# Side-chain replacements in a minibinder against a Helicobacter cupin

The starting design is a 90-residue minibinder that lays five strands and part of a helix against its target, a cupin from Helicobacter.

Target sequence: MENFKSFPNAKTPSYFALKDFFEITQKHKEFLKNEGDANGETVRFCFHKSPNDSLHVMLIYHPYKKQIPEQIFLYTDSYYLVLNGKMSLINLKTKERVILDQKNSFLGKVERNIPYQMEILSESILFMEIRERNVQEKI

Starting binder: MVELLGKMPNLKIYRVKYDDYTLYIVIKNLGDGKYNVILFRVKENGDISFLPANGFDADDFKNKFSEHLKDLLESDVSEFLELIAELLKQ

Folding the sequences together gives this model.
């Protein structure tokens, strides 16, 4: 896909930016949908050039309703923005639930070291994820 | 109006609502006057335009990306350049 290359060892099919400056077009969104639908799995464009970059920003397509297994990131907060579709984020420590959809412009936040669970509530979803590389910073 | 949506050490995420779209501004302070700045514009119809600028200082951002900012903002960039300069100082 234009301006992106695959990272062969990623657990989720992931495509990383080739440049420091680029545009996301309708073709990119169509690619995510088509690949995700064909394989029945999550696909993402990473706007960072490699997993070693300090800032991780991803455009993610998920092709079906699903409760995603529990996640925890020890060293970074995670931010979510739904562009199309609907999800919930469930804080497994407090049991609080936040609903995110494209109408709210709401940026969901999960604090570091908090176990949480994402549930895809729509037939498919397109969303952004923003975080730092999940490594302990040197003081 | 600029709204701070998120904050981590050296990373801030802002939202600015305009009439026809919402602009998200992600700023990562790399130190030594360098930043990663990611802008993305989301229209109500789901169209996304995206401008990543990785490893640039404030002068680079202003001087090298003004044409792309005009395209991204679909409007006058001077007020935005003042905004981004102020946000980078924080």

Below, target residues are labelled as such; all others are the binder's. Ile13, Val26, Ile38 and Phe40 cover a nonpolar surface that includes target Leu55, Val57, Leu81, Met128 and Ile130, while Lys28 forms a salt bridge with target Glu132. On strand 5, Phe50 rests against target Phe22, Ile24 and Phe47. From the helix, Phe65 and His68 reach target Phe21.

All structures and binding changes here come from computational assessment of predicted interfaces, not from measurement. Each round modifies the best design so far, called the reference, and is compared with it.

## Round 1: Met8Phe + Lys28Glu

Met8Phe + Lys28Glu is predicted to weaken binding. Phe8 keeps strand 1 against target Asp77 and Tyr79, but Glu28 puts a negative charge beside target Glu132, where the salt bridge was. Repulsion is a plausible cause, although neither replacement is tested alone.

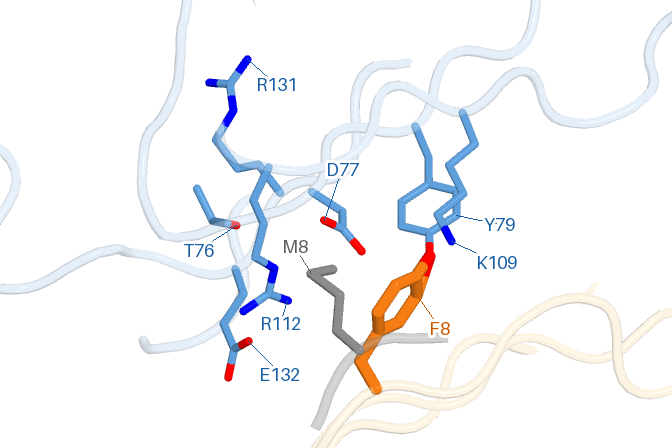
Met8Phe near target Asp77, Tyr79 and Lys109, with the old side chain gray, the new one orange and target residues blue. Here and below, any dashes link polar atoms that lie close in one sampled model; the description keeps to bonds found in a majority of the models.

## Round 2: Lys28Ile + Phe50Trp

Lys28Ile + Phe50Trp ranks worse. The variant cannot be placed reliably, so its contacts are unknown. Isoleucine cannot form the salt bridge to target Glu132, and tryptophan may be too bulky beside target Phe47.

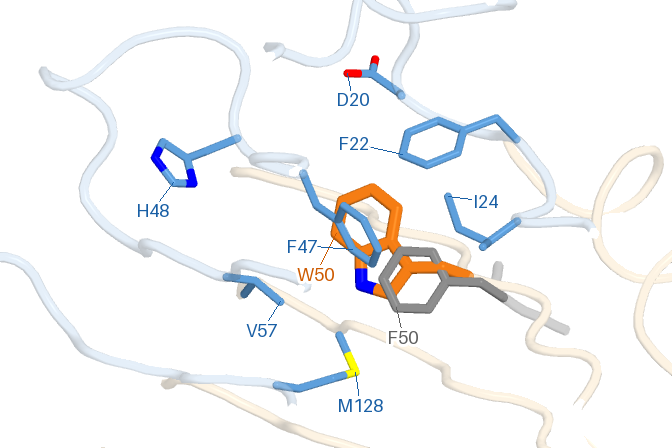
Phe50Trp among target Phe22, Ile24 and Phe47.

## Round 3: Asp47Asn

Asp47Asn is predicted to be neutral and is not kept. Both side chains only graze target Lys29 from strand 5, suggesting that the negative charge contributes little.

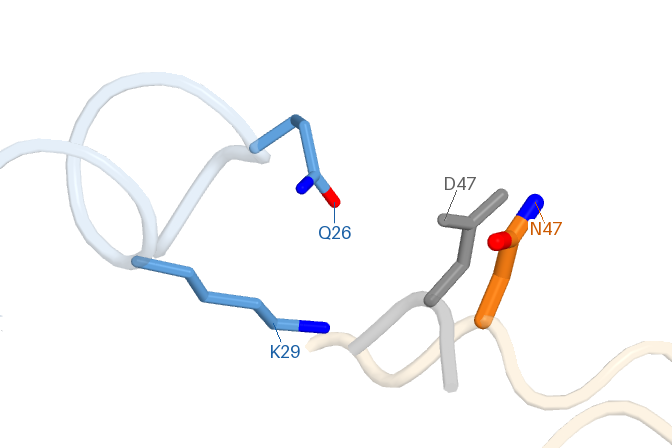
Asp47Asn beside target Gln26 and Lys29.

## Round 4: Gly6Ile + Asn36Thr

The pair Gly6Ile + Asn36Thr is predicted to be deleterious. In the reference, Gly6 brushes target Tyr79, and Asn36 brushes target Ser54 and Leu55. Added bulk at position 6 might crowd strand 1, but there is no dependable pose to check this against.

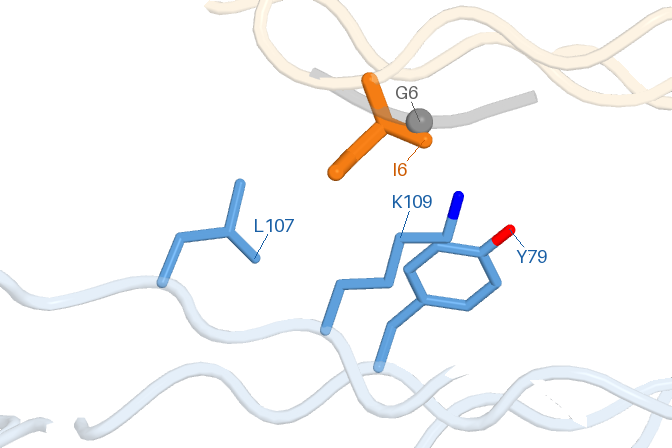
Gly6Ile near target Tyr79, Leu107 and Lys109.

## Round 5: Asp47Ser

With Asp47Ser, the design ranks worse. Its placement is uncertain, and the faint original contact with target Lys29 does not explain the loss. Since asparagine is tolerated, charge removal alone is an unlikely cause.

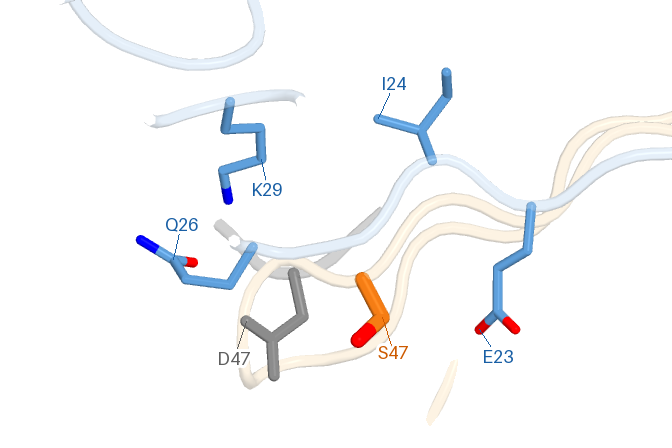
Asp47Ser near target Ile24, Gln26 and Lys29.

## Round 6: Asp71Asn

Asp71Asn is predicted to strengthen binding and enters the reference. Neither residue at this helix position makes lasting contact with the target. Elsewhere, Ile38 gains packing against target Phe47, and Ala53 against target Phe21, so the effect appears indirect.

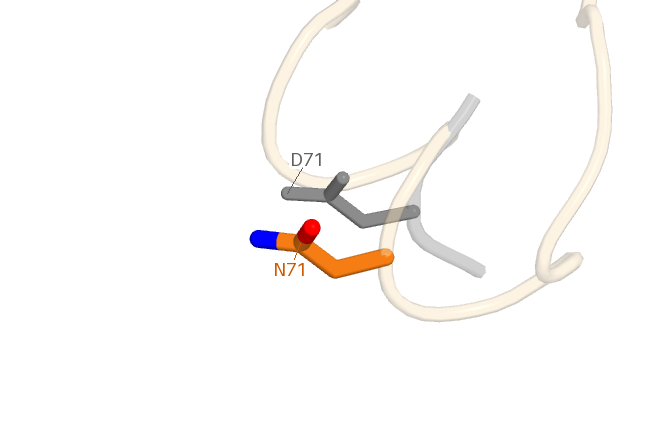
Asp71Asn, with no target residue near enough to draw.

## Round 7: Lys28Val + Phe50Tyr

Lys28Val + Phe50Tyr ranks far worse. No trustworthy pose emerges. Valine gives up the charge that pairs with target Glu132, and tyrosine would bring a hydroxyl toward nonpolar target Ile24, Phe47, Leu59 and Met128. Either could be costly.

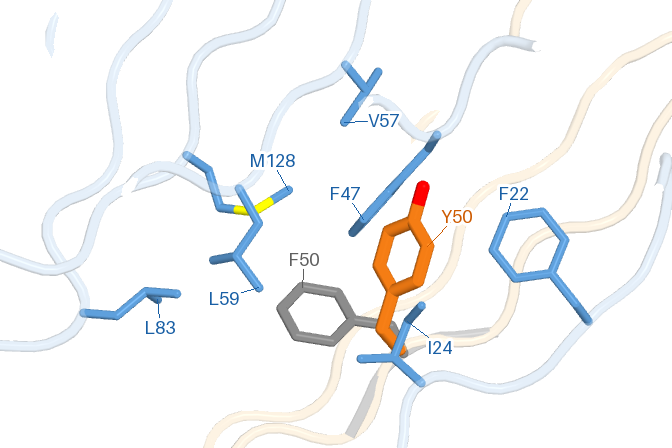
Phe50Tyr, laid onto the earlier design's pose, among target Ile24, Phe47, Leu59 and Met128.

## Round 8: His68Asp

His68Asp is predicted to weaken binding greatly. Histidine lies against target Phe21 and Glu23, whereas aspartate hardly reaches the former. A short, negative side chain probably suits this aromatic and acidic patch poorly.

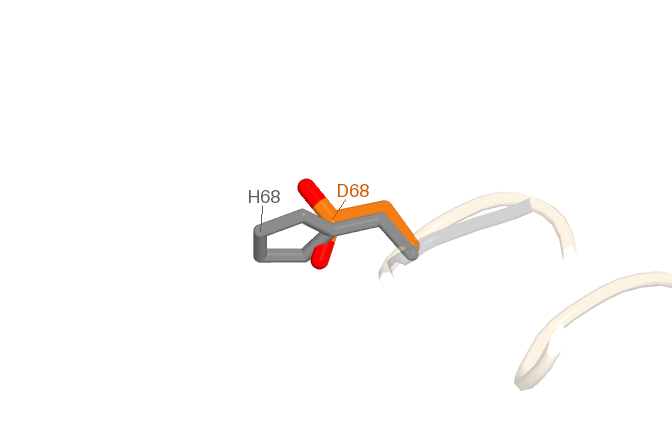
His68Asp, with the old binder laid onto the new pose and no target residue near enough to draw.

## Round 9: Gly6Phe

Gly6Phe is predicted to be strongly deleterious. Glycine only skims target Tyr79, and the variant has no reliable placement. As in round 4, there may be too little room for a large side chain.

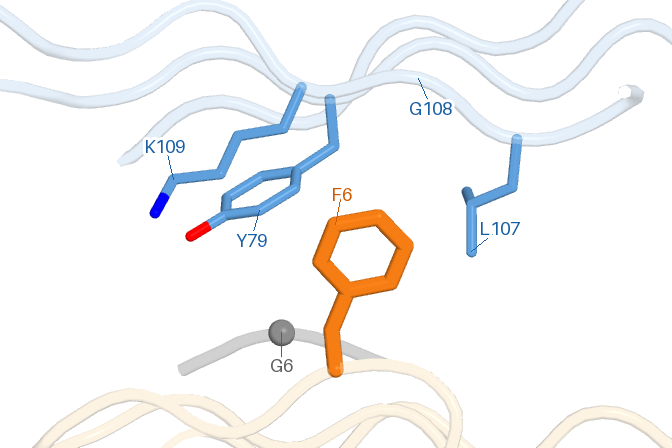
Gly6Phe beside target Tyr79, Leu107 and Gly108.

## Round 10: Lys7Ile

Lys7Ile ranks worse. The backbone hydrogen bond to target Tyr79 survives, so local contacts offer no explanation. Farther away, Ile38 loses contact with target Phe47, and Asn54 with target Asp20.

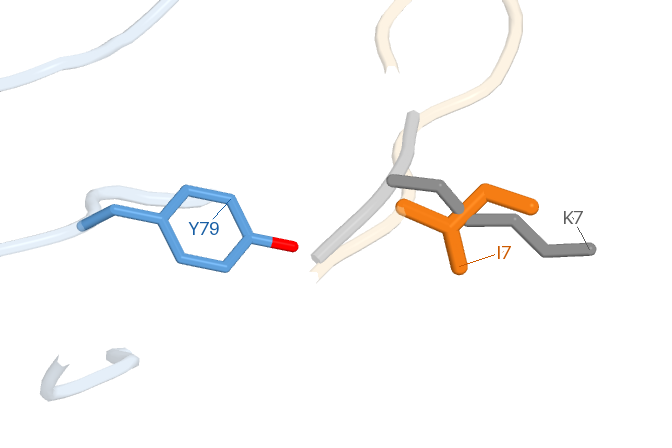
Lys7Ile next to target Tyr79.

## Round 11: Phe40Met

Phe40Met is predicted to strengthen binding greatly and is carried forward. On strand 4, methionine still meets target Met128 but gives up target Leu81, while Ile48 shifts from target Leu83 to target Lys29. A slimmer, flexible side chain may let the sheet settle better, though the contacts do not account for so large a gain.

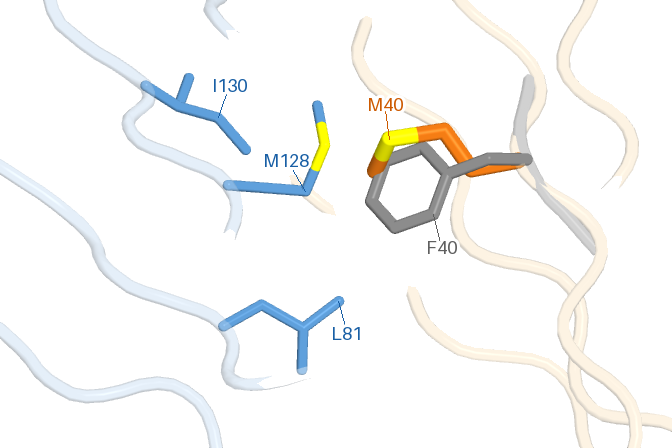
Phe40Met facing target Leu81, Met128 and Ile130.

## Round 12: Asn10Lys

The loop replacement Asn10Lys ranks far worse. Asparagine has no steady partner, and lysine only grazes target Glu132. Meanwhile, the backbones of Gly46 and Ile48 lose hydrogen bonds to target Lys29 and Gln26, respectively. That loosening may outweigh any charge attraction.

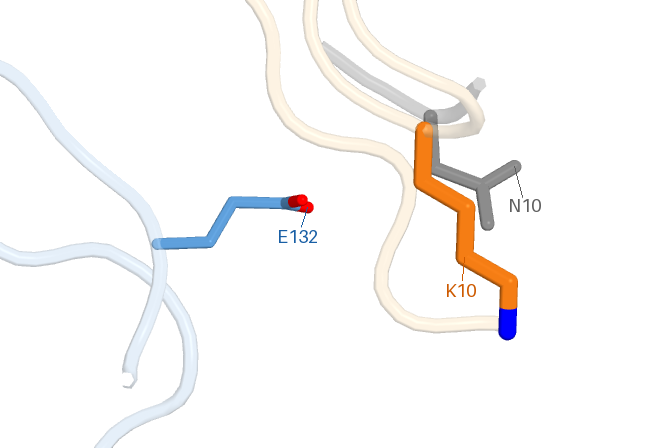
Asn10Lys near target Glu132.

## Round 13: Ile38Met + Lys43Asp

Together, Ile38Met + Lys43Asp are predicted to weaken binding sharply. On strand 4, position 38 trades target Phe47 for target Val57, while position 43 has no stable contact either way. Strand 5 loses backbone hydrogen bonds to target Ile24 and Gln26, a possible cause that cannot be assigned to either replacement.

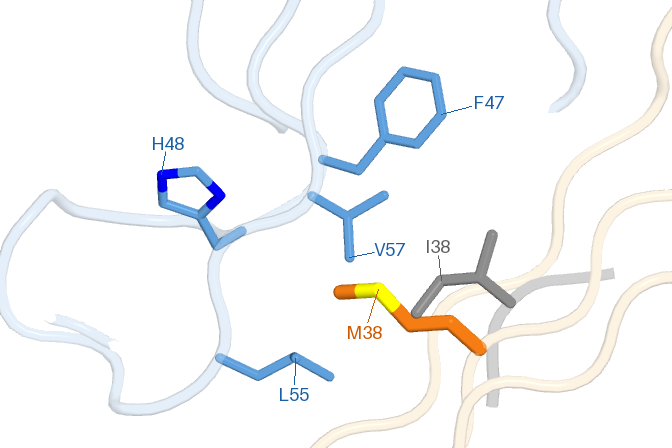
Ile38Met among target Phe47, Leu55 and Val57.

## Round 14: Asn36Glu

Asn36Glu is predicted to be highly deleterious. The longer side chain packs more fully against target Leu55, but Ile38 leaves target Phe47, and strand 5 again loses its bonds to target Ile24 and Gln26. The local gain seems to cost a better fit elsewhere.

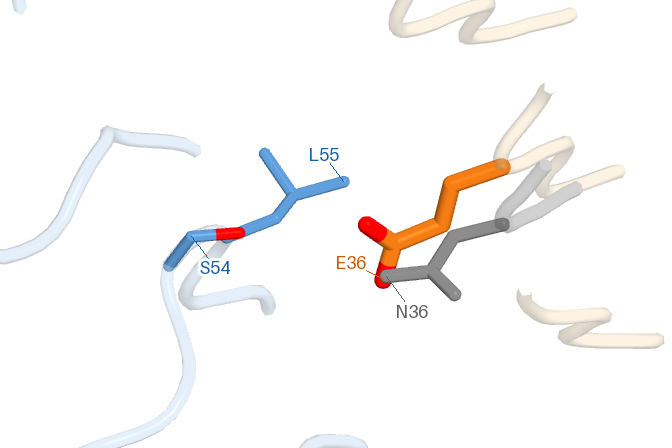
Asn36Glu beside target Ser54 and Leu55.

## Round 15: Ile13Asn + Ile38Leu

Ile13Asn + Ile38Leu ranks far below the reference. Its pose is unresolved. From strand 2, Ile13 normally covers target Tyr79, Leu107 and Ile130, a greasy patch that probably disfavors a polar amide. Leucine's different branching could also disturb packing against target Phe47.

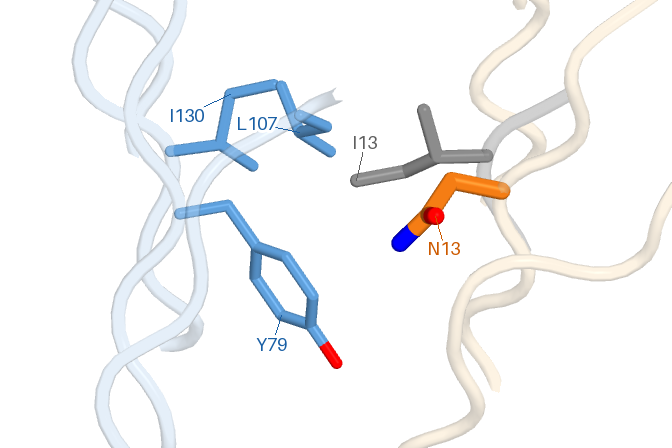
Ile13Asn facing target Tyr79, Leu107 and Ile130.

## Round 16: Arg15Met + Phe65Gln

Much weaker binding is predicted for Arg15Met + Phe65Gln. Methionine loses arginine's hydrogen bond to the backbone of target Ser105. Glutamine still touches target Phe21 but offers no aromatic ring. Both changes may contribute.

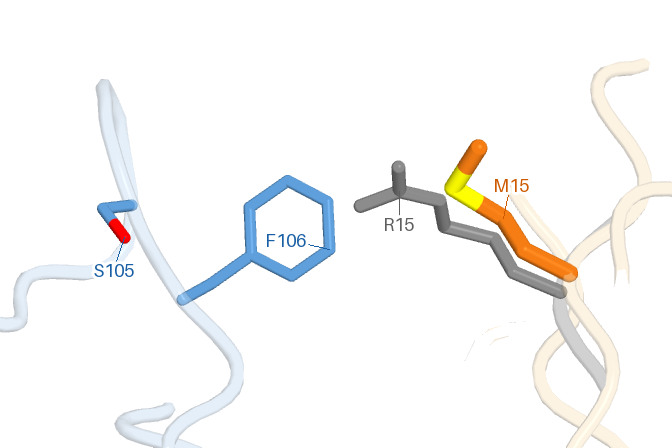
Arg15Met near target Ser105 and Phe106.

## Round 17: Leu5Ile + Pro9Lys

Leu5Ile + Pro9Lys ranks far worse. Position 5 stays against target Leu107, and loop position 9 exchanges a glancing contact with target Arg112 for a salt bridge with target Glu137. However, Gly46 and Ile48 lose their backbone bonds to the target. Removing proline's rigidity may matter, but that is not isolated.

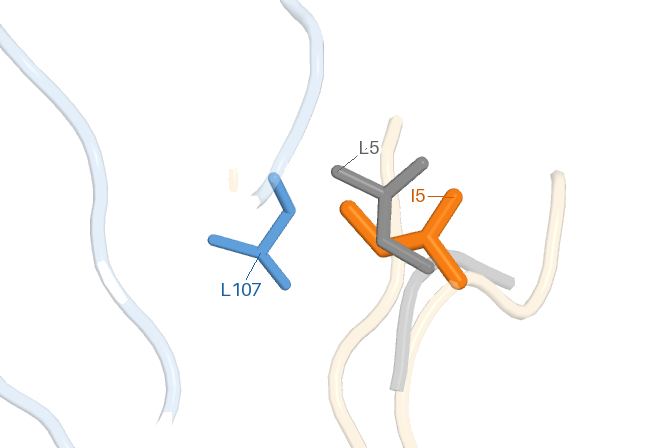
Leu5Ile against target Leu107.

## Round 18: Leu5Val + Ser49Ala

Leu5Val + Ser49Ala is predicted to be beneficial, and both join the reference. Valine retains the contact with target Leu107, and alanine, like serine, just skims target Ile24. Asn36 gains packing against target Leu55. Smaller side chains may ease the fit, though neither can be credited alone.

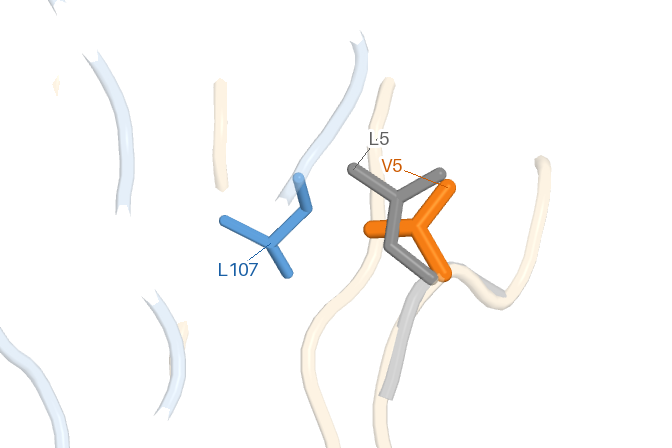
Leu5Val against target Leu107.

## Round 19: Phe50Arg

Phe50Arg is predicted to weaken binding severely. Phenylalanine fills a site lined by target Ile24, Phe47, Leu59, Leu83 and Met128. Arginine leaves most of that site and hydrogen-bonds to the backbones of target Lys19, Asp20 and Phe47. These polar contacts apparently cannot repay the lost nonpolar packing.

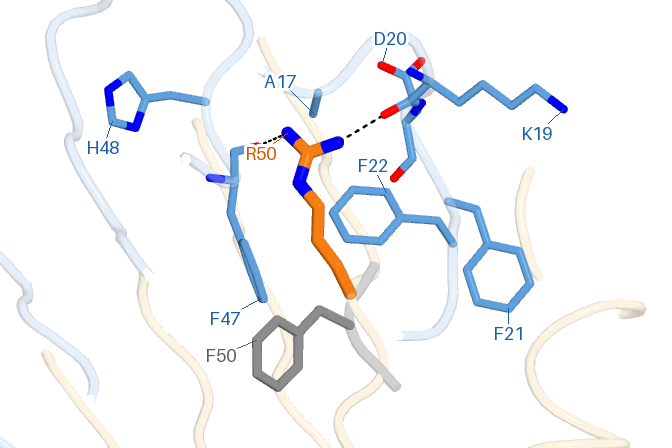
Phe50Arg, with the old binder laid onto the new pose, near target Lys19, Asp20, Phe22 and Phe47.

## The resulting design

The best design is that of round 18, carrying Leu5Val + Phe40Met + Ser49Ala + Asp71Asn. It ranks far better than the start, and its interface is predicted with confidence.

Final binder: MVELVGKMPNLKIYRVKYDDYTLYIVIKNLGDGKYNVILMRVKENGDIAFLPANGFDADDFKNKFSEHLKNLLESDVSEFLELIAELLKQ

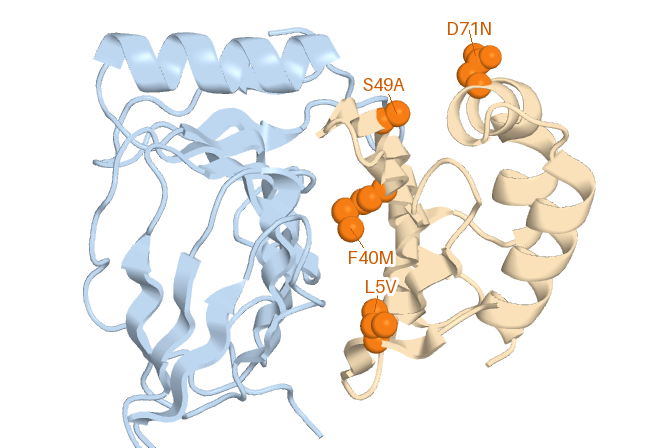
The final complex, with the target pale blue, the binder pale orange and side chains that differ from the start as orange spheres.

## What this target wants from a binder

The predictions favor a nonpolar sheet face with carefully sized side chains: Val5 against target Leu107, Ile13 against target Tyr79 and Ile130, Ile38 against target Phe47, and flexible Met40 against target Met128. Phe50 fills the neighboring hydrophobic site, and every variant replacing it ranks lower, though only arginine is tested alone.

They also favor backbone hydrogen bonds from strand 5 to target Asp20, Phe22, Ile24, Gln26 and Lys29. Several large predicted losses coincide with breaks along this seam, even when the replacement lies elsewhere. Around the edges, the preferred design keeps positive Lys28 beside target Glu132, and the rings of Phe65 and His68 on target Phe21. Away from the interface, neutral asparagine is favored over aspartate at position 71.

The predictions argue against bulk at Gly6, serine at 47, isoleucine at 7, lysine at 10, arginine at 50, and acidic residues at 36 or 68. Paired replacements also cast doubt on an acid at 28 and polar side chains at 13 or 65. A new salt bridge or hydrogen bond brings no net predicted benefit here when the nonpolar packing or the strand 5 seam gives way.